# Mutating a minibinder against a DUF3800 domain-containing protein

Target, a DUF3800 domain-containing protein from Microbacteriaceae: MAPIEFSLHAWGDESMRTVNVVEPVYLLGAVVADPTACEEYRDQLQALPRSERKLHWRNLDRRHRNTVINTITAFDVHHVIVVGTPLDPRKQERARALCLERLTWELSELGVTQLVLEARPESLMKKDRQHIDALRGRGALPATLRVDHGLPSEEPMLWIADQALGALGESLAGDNAWFEQLAASVNVIRIDV

Starting minibinder, 63 residues: MELSDNEKNKASFKLEFLIKNLDKILEYLKENKGIDGETKEILEEIVKFIKKKAEEILDIVEQ

Backbone model:
């Protein structure tokens, strides 16, 4: 048998909500799981009906959202979501940087050793890497937490983060039907951006 | 002072992960043929005791 794995892994995504909310928000969240359990989760996610090579919250009708959230609530995972407000739509990268700093701190405190963020255009991923390097250089992020990027078409664990952010976004807009199902497994952290 | 919902959720997750890791240790002891039987039994008893205490604390946190 391989050596025992004690670390946690996380998969993250971002979202913004500027319509039907009190104030515009930037959301940066991650699902945290024991990596040795994740292949079963990936299999269940890939068995869900979808029209794309990934699940994406905004493309699901209410019936499919119910099914996906019910599936995810059965997983033994934890969600960490940083809510940055008030969002200036012209300063999204600043909001992201502040949210990412808090998220990586929270994840390191949970014992997470790898965070995989949803891939974005290369120039923006370069900004992410530069920010992470700066956090390490000033001692704000431990060397034990690696941050990488991944494609949702290749990593179903990223879909969980997308769905959790979708559920929170709907709750912020007045429909708590999905987020309340996740609430016992979620840590929501609000910061000023 | 009561724990907030965030603090309860975080504590529950940490305790559940501890319990799972204790189960990983028990499985390792079961499968590892290089540990003598007396030592294995002692370690299993210690790990099971710690697991039981973690489960009791988890029950308190989730009240």
């Amino acid at each position: 048998m391989a050596p025992i794995e004690f670390s946690l892994h996380a998969w993250g995504d971002e979202s913004m909500r500027t319509v039907n909310v009190v104030e515009p928000v930037y959301l940066l969240g991650a699902v945290v799981a024991d990596p040795t359990a994740c292949e079963e989760y990936r299999d269940q996610l890939q068995a869900l009906p979808r029209s794309e090579r990934k699940l994406h919250w905004r493309n699901l009708d209410r019936r499919h959202r119910n099914t996906v959230i019910n599936t995810i609530t059965a997983f033994d995972v934890h969600h960490v979501i940083v809510v940055g407000t008030p969002l200036d739509p012209r300063k999204q990268e600043r909001a992201r940087a502040l949210c990412l700093e808090r998220l990586t701190w929270e994840l390191s405190e949970l014992g997470v050793t790898q965070l995989v963020l949803e891939a974005r255009p290369e120039s923006l991923m370069k900004k992410d890497r530069q920010h992470i390097d700066a956090l390490r250089g000033r001692g704000a992020l431990p060397a034990t937490l690696r941050v990488d990027h991944g494609l949702p078409s290749e990593e179903p664990m990223l879909w969980i983060a997308d769905q959790a952010l979708g559920a929170l976004g709907e709750s912020l807009a007045g429909d708590n039907a999905w987020f309340e199902q996740l609430a016992a497994s979620v840590n929501v952290i609000r910061i000023d951006v | 002072m009561e724990l907030s919902d965030n603090e309860k959720n975080k504590a529950s997750f940490k305790l559940e992960f501890l319990i799972k890791n204790l189960d990983k240790i028990l499985e390792y002891l079961k499968e590892n043929k290089g540990i003598d039987g007396e030592t294995k039994e002692i370690l299993e008893e210690i790990v099971k005791f710690i697991k039981k205490k973690a489960e009791e604390i988890l029950d308190i946190v989730e009240q």

The binder's first helix lay across a hydrophobic patch formed by target Leu8, Val32, His78 and Leu110. Its early turns met target Ala183 through Val188, while its later turns passed target Asp76 and Asp34 and reached Phe6 and Ile4. All structures and changes in binding described here were predicted, not measured. Each variant was made from the baseline, meaning the best design up to that point.

1. The mutation p.Lys24Ser replaced a lysine that lay against target Ile4, hydrogen-bonded to the Glu5 backbone and formed a salt bridge with Asp34. The binder was predicted to bind less readily, and the baseline stood. The variant could not be placed reliably, but serine probably lacked the reach and charge to keep those contacts.

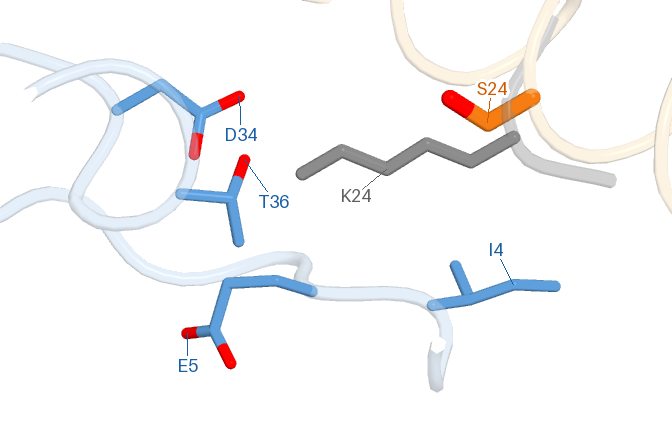
The p.Lys24Ser site, with the old side chain gray, the new one orange, and target Ile4, Glu5, Asp34 and Thr36 blue. These views use one predicted model apiece and draw its polar contacts as dashes; only those that persist from model to model count as bonds in the text.

2. Together, p.Phe13Arg and p.Tyr28Leu removed the rings resting on target Leu8, Val32 and His78 and on target Ile4, respectively. The pair weakened predicted affinity and was dropped. No dependable model of the complex emerged. A charge in the hydrophobic patch was a plausible cause, although neither mutation was tested alone.

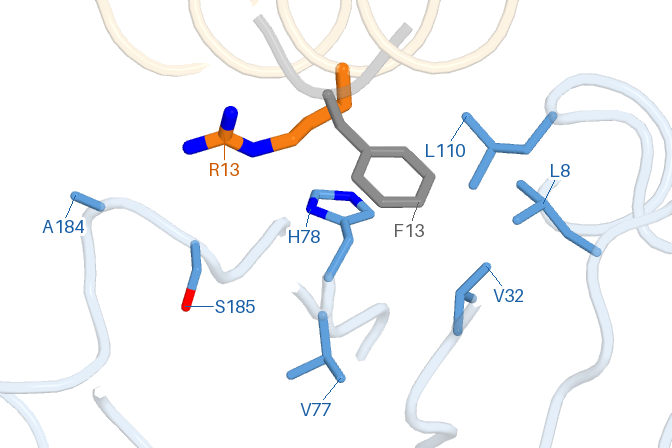
The p.Phe13Arg site among target Leu8, Val32, His78 and Leu110.

3. The next variant combined p.Lys14Leu, at a residue touching target Leu110, with p.Ile42Glu, at a second-helix position without steady target contact. This sequence was predicted to bind more tightly and became the baseline. Leu14 still touched Leu110, Glu42 found no lasting partner, and binder Lys24 traded its hydrogen bond to target Glu5 for one to Thr36. Leucine probably suited its hydrophobic neighbor better, but either mutation could have contributed.

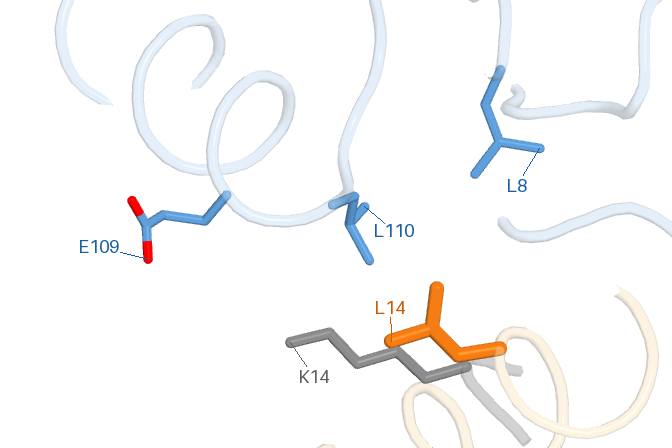
The p.Lys14Leu site beside target Leu8, Glu109 and Leu110.

4. Here p.Asn9Ser shortened a side chain hydrogen-bonded to the backbone of target Ala183, Ala184 and Val186, while p.Phe17Gln removed a ring lying on target Phe6, Leu8 and Asp34. The binder was expected to hold on more loosely than the baseline, and the pair was discarded. Its placement was uncertain. Serine may have been too short to bridge those backbone groups, though its effect was not isolated.

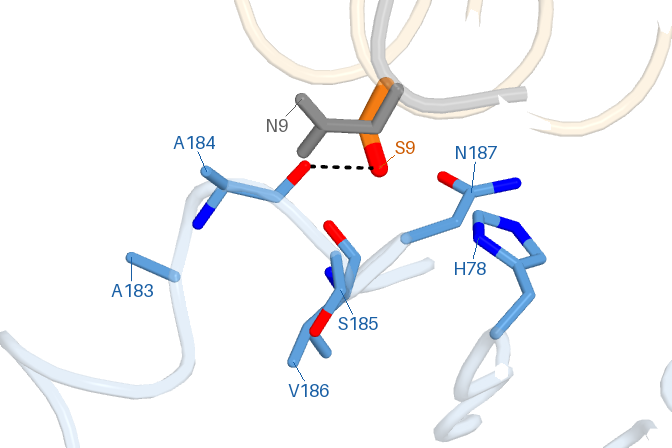
The p.Asn9Ser site near target Ala183, Ala184 and Val186.

5. The mutation p.Asn6Asp altered a residue that touched target Asn187 and hydrogen-bonded to the Val188 backbone. The computed consequence for complex formation was a loss, so Asn6 stayed. Aspartate kept the Asn187 contact but lost the bond, presumably because a carboxylate, unlike an amide, cannot donate to a backbone carbonyl.

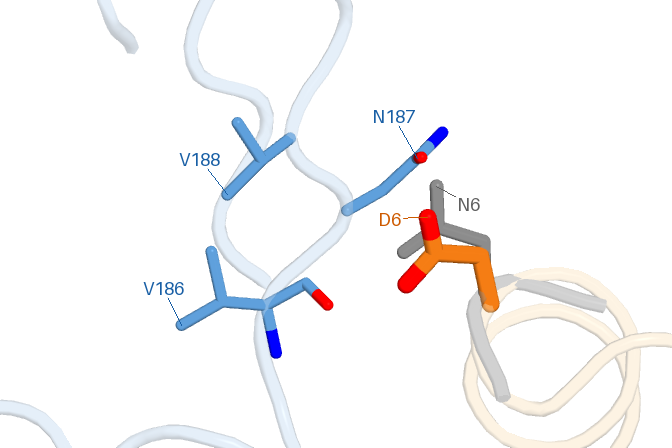
The p.Asn6Asp site with target Val186, Asn187 and Val188.

6. With p.Glu16Arg, a negative charge close to target Asp76 was reversed. Predicted engagement intensified, and the variant became the baseline. Arg16 formed a salt bridge with Asp76, so the gain likely came from turning repulsion into attraction.

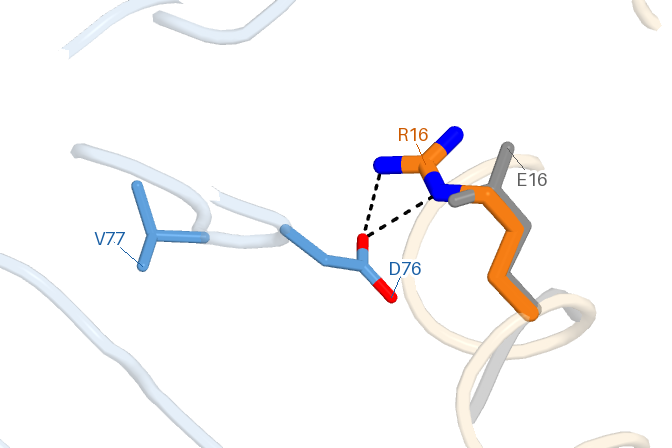
The p.Glu16Arg site beside target Asp76 and Val77.

7. The mutations p.Leu14Ile and p.Phe17His changed the leucine on target Leu110 and the ring on target Phe6, Leu8 and Asp34. The binder was predicted to bind about as before, and neither was kept. Ile14 still met Leu110, while His17 retained Leu8 and Asp34 and hydrogen-bonded to the Phe6 backbone. Binder Asn32 also reached target Met1. Position 17 apparently tolerated a more polar residue.

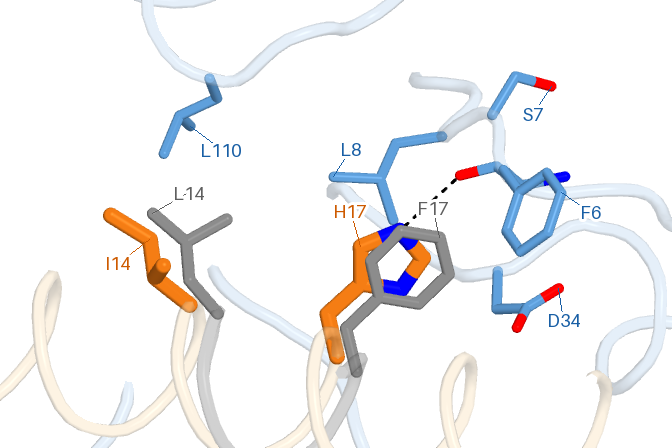
The p.Phe17His and p.Leu14Ile sites with target Phe6, Leu8, Asp34 and Leu110.

8. The mutation p.Asn6Asp recurred on the newer baseline, where Asn6 lay against target Asn187 and made backbone hydrogen bonds with it and Val188. It weakened predicted affinity and was dropped. Only the Asn187 packing survived, again suggesting a need for the amide.

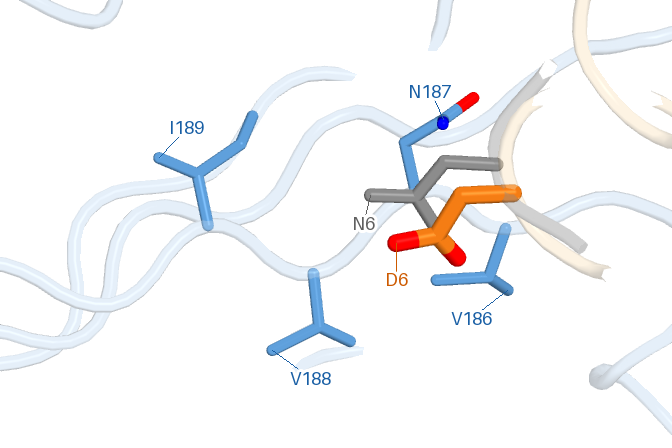
The p.Asn6Asp site along target Val186 through Ile189.

9. In p.Lys20Arg, the original lysine formed a salt bridge with target Asp76. The arginine-containing sequence was computed to bind more tightly and was carried forward. Arg20 paired with both Asp76 and Asp34 and rested against the latter, while binder Arg16 and Lys24 settled against target Asp76 and Thr36, respectively. The broader guanidinium group probably let one side chain serve both carboxylates.

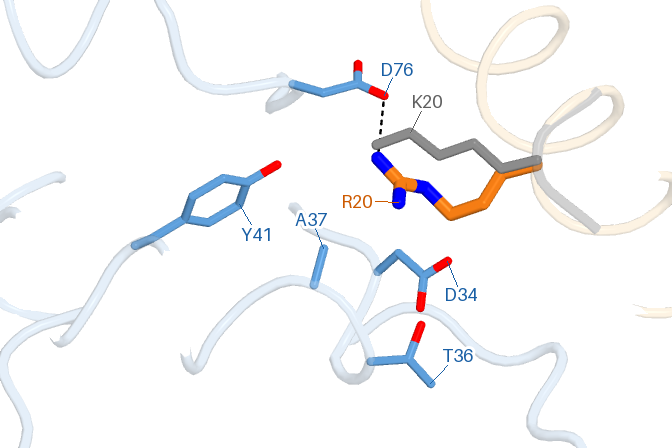
The p.Lys20Arg site with target Asp34, Thr36 and Asp76.

10. The mutations p.Glu41Lys and p.Glu45Asp fell on the second helix, where neither glutamate had a steady target partner. The binder was expected to hold on about as tightly as the baseline, which was retained. The new residues made no lasting contact either, and probably lay too far away to matter.

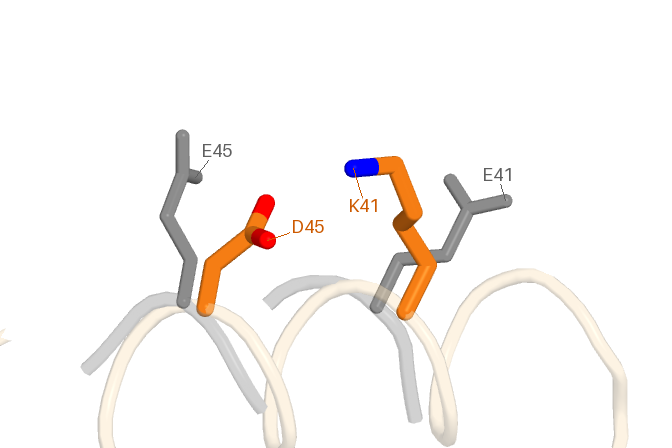
The p.Glu41Lys and p.Glu45Asp sites, with no target residue near enough to draw.

11. Next, p.Asp5Lys replaced a residue that only grazed target Asn187, and p.Phe17Gln replaced the ring covering target Phe6, Ser7, Leu8 and Asp34. The predicted result was a gain in complex formation, and both entered the baseline. Lys5 lay against target Ala183 and bonded to its backbone, Gln17 kept Leu8 and hydrogen-bonded to Asp76, and binder Asn9 gained a bond to Asn187. These polar contacts may have outweighed the lost aromatic packing, though the credit could not be divided. The result also made p.Asn9Ser the likelier culprit in variant 4.

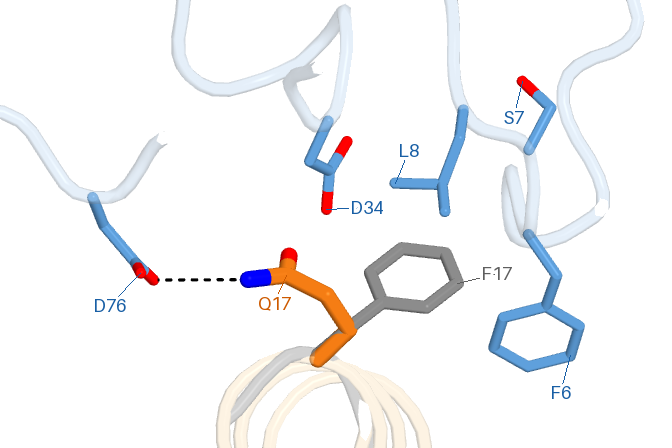
The p.Phe17Gln site among target Phe6, Leu8, Asp34 and Asp76.

12. The mutation p.Leu14Val shortened the side chain on target Leu110, and p.Arg16Glu reversed the charge paired with target Asp76. Modelled engagement faded sharply, and the baseline stood. Val14 scarcely reached Leu110, and Glu16 again faced a like charge. Binder Lys5 and Asn9 lost their bonds to target Ala183 and Asn187, respectively, and binder Lys24 left target Phe6. Repulsion and poorer packing probably compounded each other.

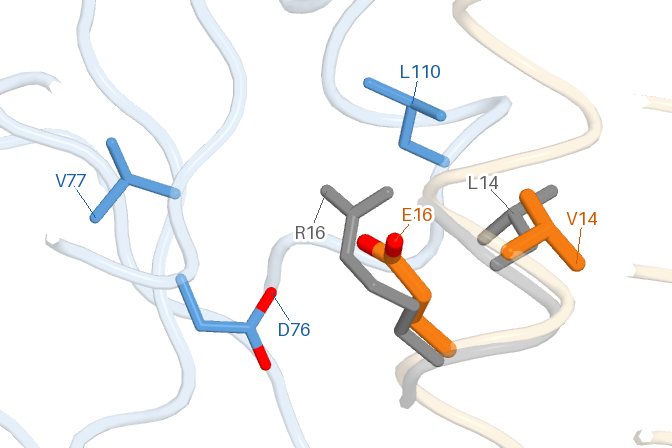
The p.Arg16Glu and p.Leu14Val sites with target Asp76, Val77 and Leu110.

13. This variant joined p.Asn6Asp, at the residue bonded to target Asn187 and Val188, with p.Tyr28Glu, at the ring lying on target Met1 and Ile4. It was predicted to bind less readily and was set aside. Glu28 kept both neighbors, but Asp6 merely rested on Asn187, and binder Asn9 lost its bond to that residue. The familiar penalty at position 6 could have sufficed, leaving the effect of Glu28 unresolved.

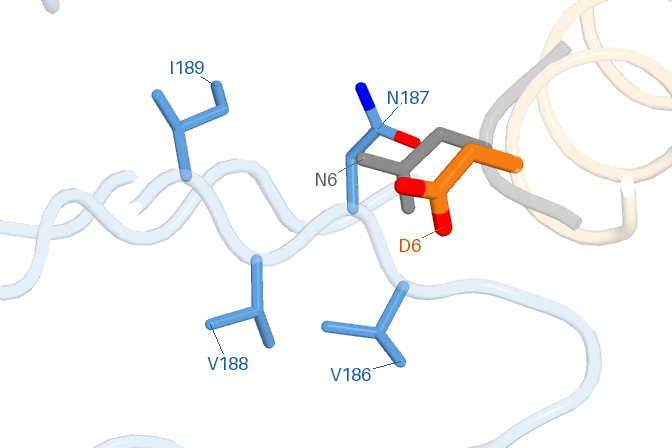
The p.Asn6Asp site beside target Asn187, Val188 and Ile189.

14. The mutation p.Lys24Glu replaced a lysine that touched target Ile4 and Phe6, bonded to Thr36 and the Glu5 backbone, and paired with Asp34. It lowered computed affinity and was not kept. Glu24 retained Phe6 and Thr36 but put a negative charge beside Asp34. Binder Arg20 also lost its bridge to target Asp76, and Asn9 its bond to target Asn187. As with serine, the missing positive charge was a likely cause.

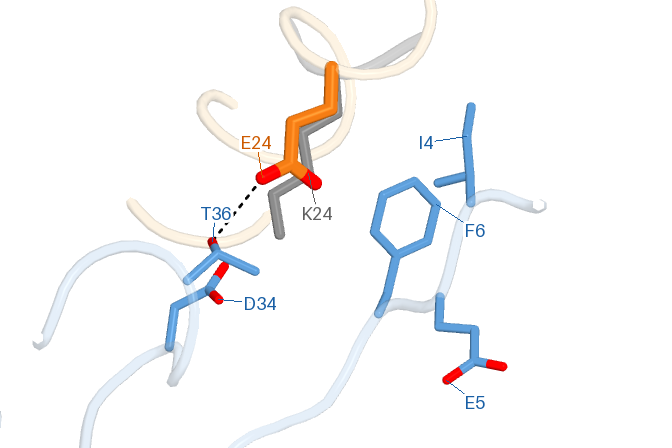
The p.Lys24Glu site with target Ile4, Phe6, Asp34 and Thr36.

15. With p.Glu31Gln, a residue that only brushed target Met1 was neutralized. The sequence bound with essentially unchanged predicted tightness, so the baseline remained. Gln31 was just as peripheral, although binder Asn32 now leaned on Met1. Charge at this edge seemed to matter little.

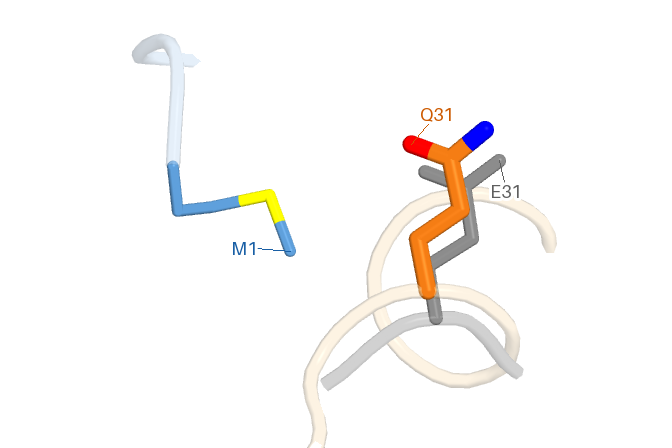
The p.Glu31Gln site near target Met1.

16. The mutations p.Phe13Gln and p.Leu14Lys replaced the ring seated on target Leu8, Val32, Val77 and His78 and the leucine on target Leu110. The binder was expected to hold on far more loosely than the baseline, and both were discarded. No trustworthy bound arrangement was found. Because the starting design had accommodated Lys14, loss of the ring was the stronger suspect.

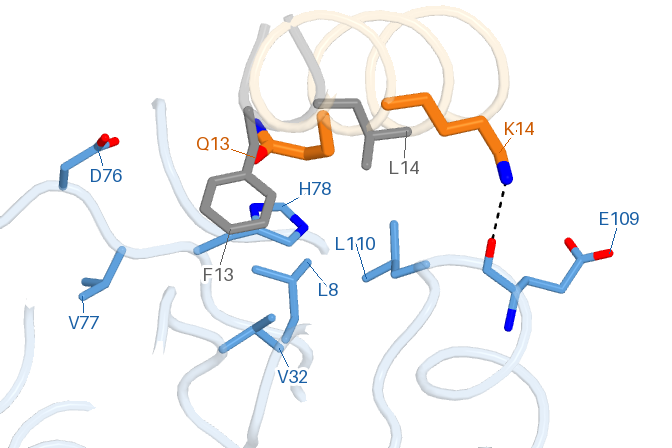
The p.Phe13Gln and p.Leu14Lys sites with target Leu8, Val32, His78 and Leu110.

17. The mutation p.Phe13Trp enlarged the ring on target Leu8, Val32, Val77 and His78. The computed consequence was a large loss in complex formation, so Phe13 stayed. Tryptophan touched the same residues, but binder Lys5 and Asn9 lost their bonds to target Ala183 and Asn187, respectively, and binder Asn6 exchanged its backbone bond to Asn187 for a different hydrogen bond there. The extra bulk may have shifted the helix, though these contacts hardly explained so large a drop.

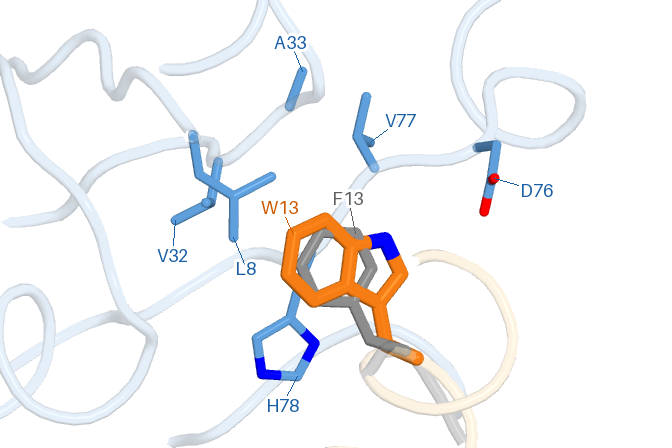
The p.Phe13Trp site among target Leu8, Val32, Val77 and His78.

The best design was variant 11, carrying p.Asp5Lys, p.Lys14Leu, p.Glu16Arg, p.Phe17Gln, p.Lys20Arg and p.Ile42Glu. It was predicted to bind far better than the starting design, with a confidently modelled interface.

Final sequence: MELSKNEKNKASFLLRQLIRNLDKILEYLKENKGIDGETKEELEEIVKFIKKKAEEILDIVEQ

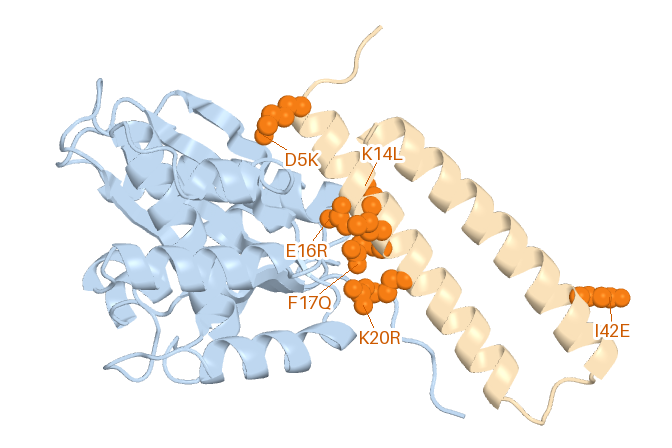
The whole final complex, with the target pale blue, the binder pale orange and side chains that differ from the start as orange spheres.

The predictions favored an interface carried by the binder's first helix. At its center they favored Phe13 on the target's hydrophobic patch, with leucine or isoleucine at 14 against target Leu110. Near its start they favored the amides of Asn6 and Asn9, bonded along target Ala183 through Val188. Further along they favored long, positive side chains, Arg16, Arg20 and Lys24, facing target Asp76 and Asp34. Binder Lys5 and Gln17 were supported only as a pair, and the changes tried at 31, 41 and 45 made little difference. The predictions argued against acidic residues at 6, 16 or 24, against serine at 24, and against tryptophan at 13. Less directly, through paired mutations, they also disfavored polar residues at 13 and shorter side chains at 9 and 14.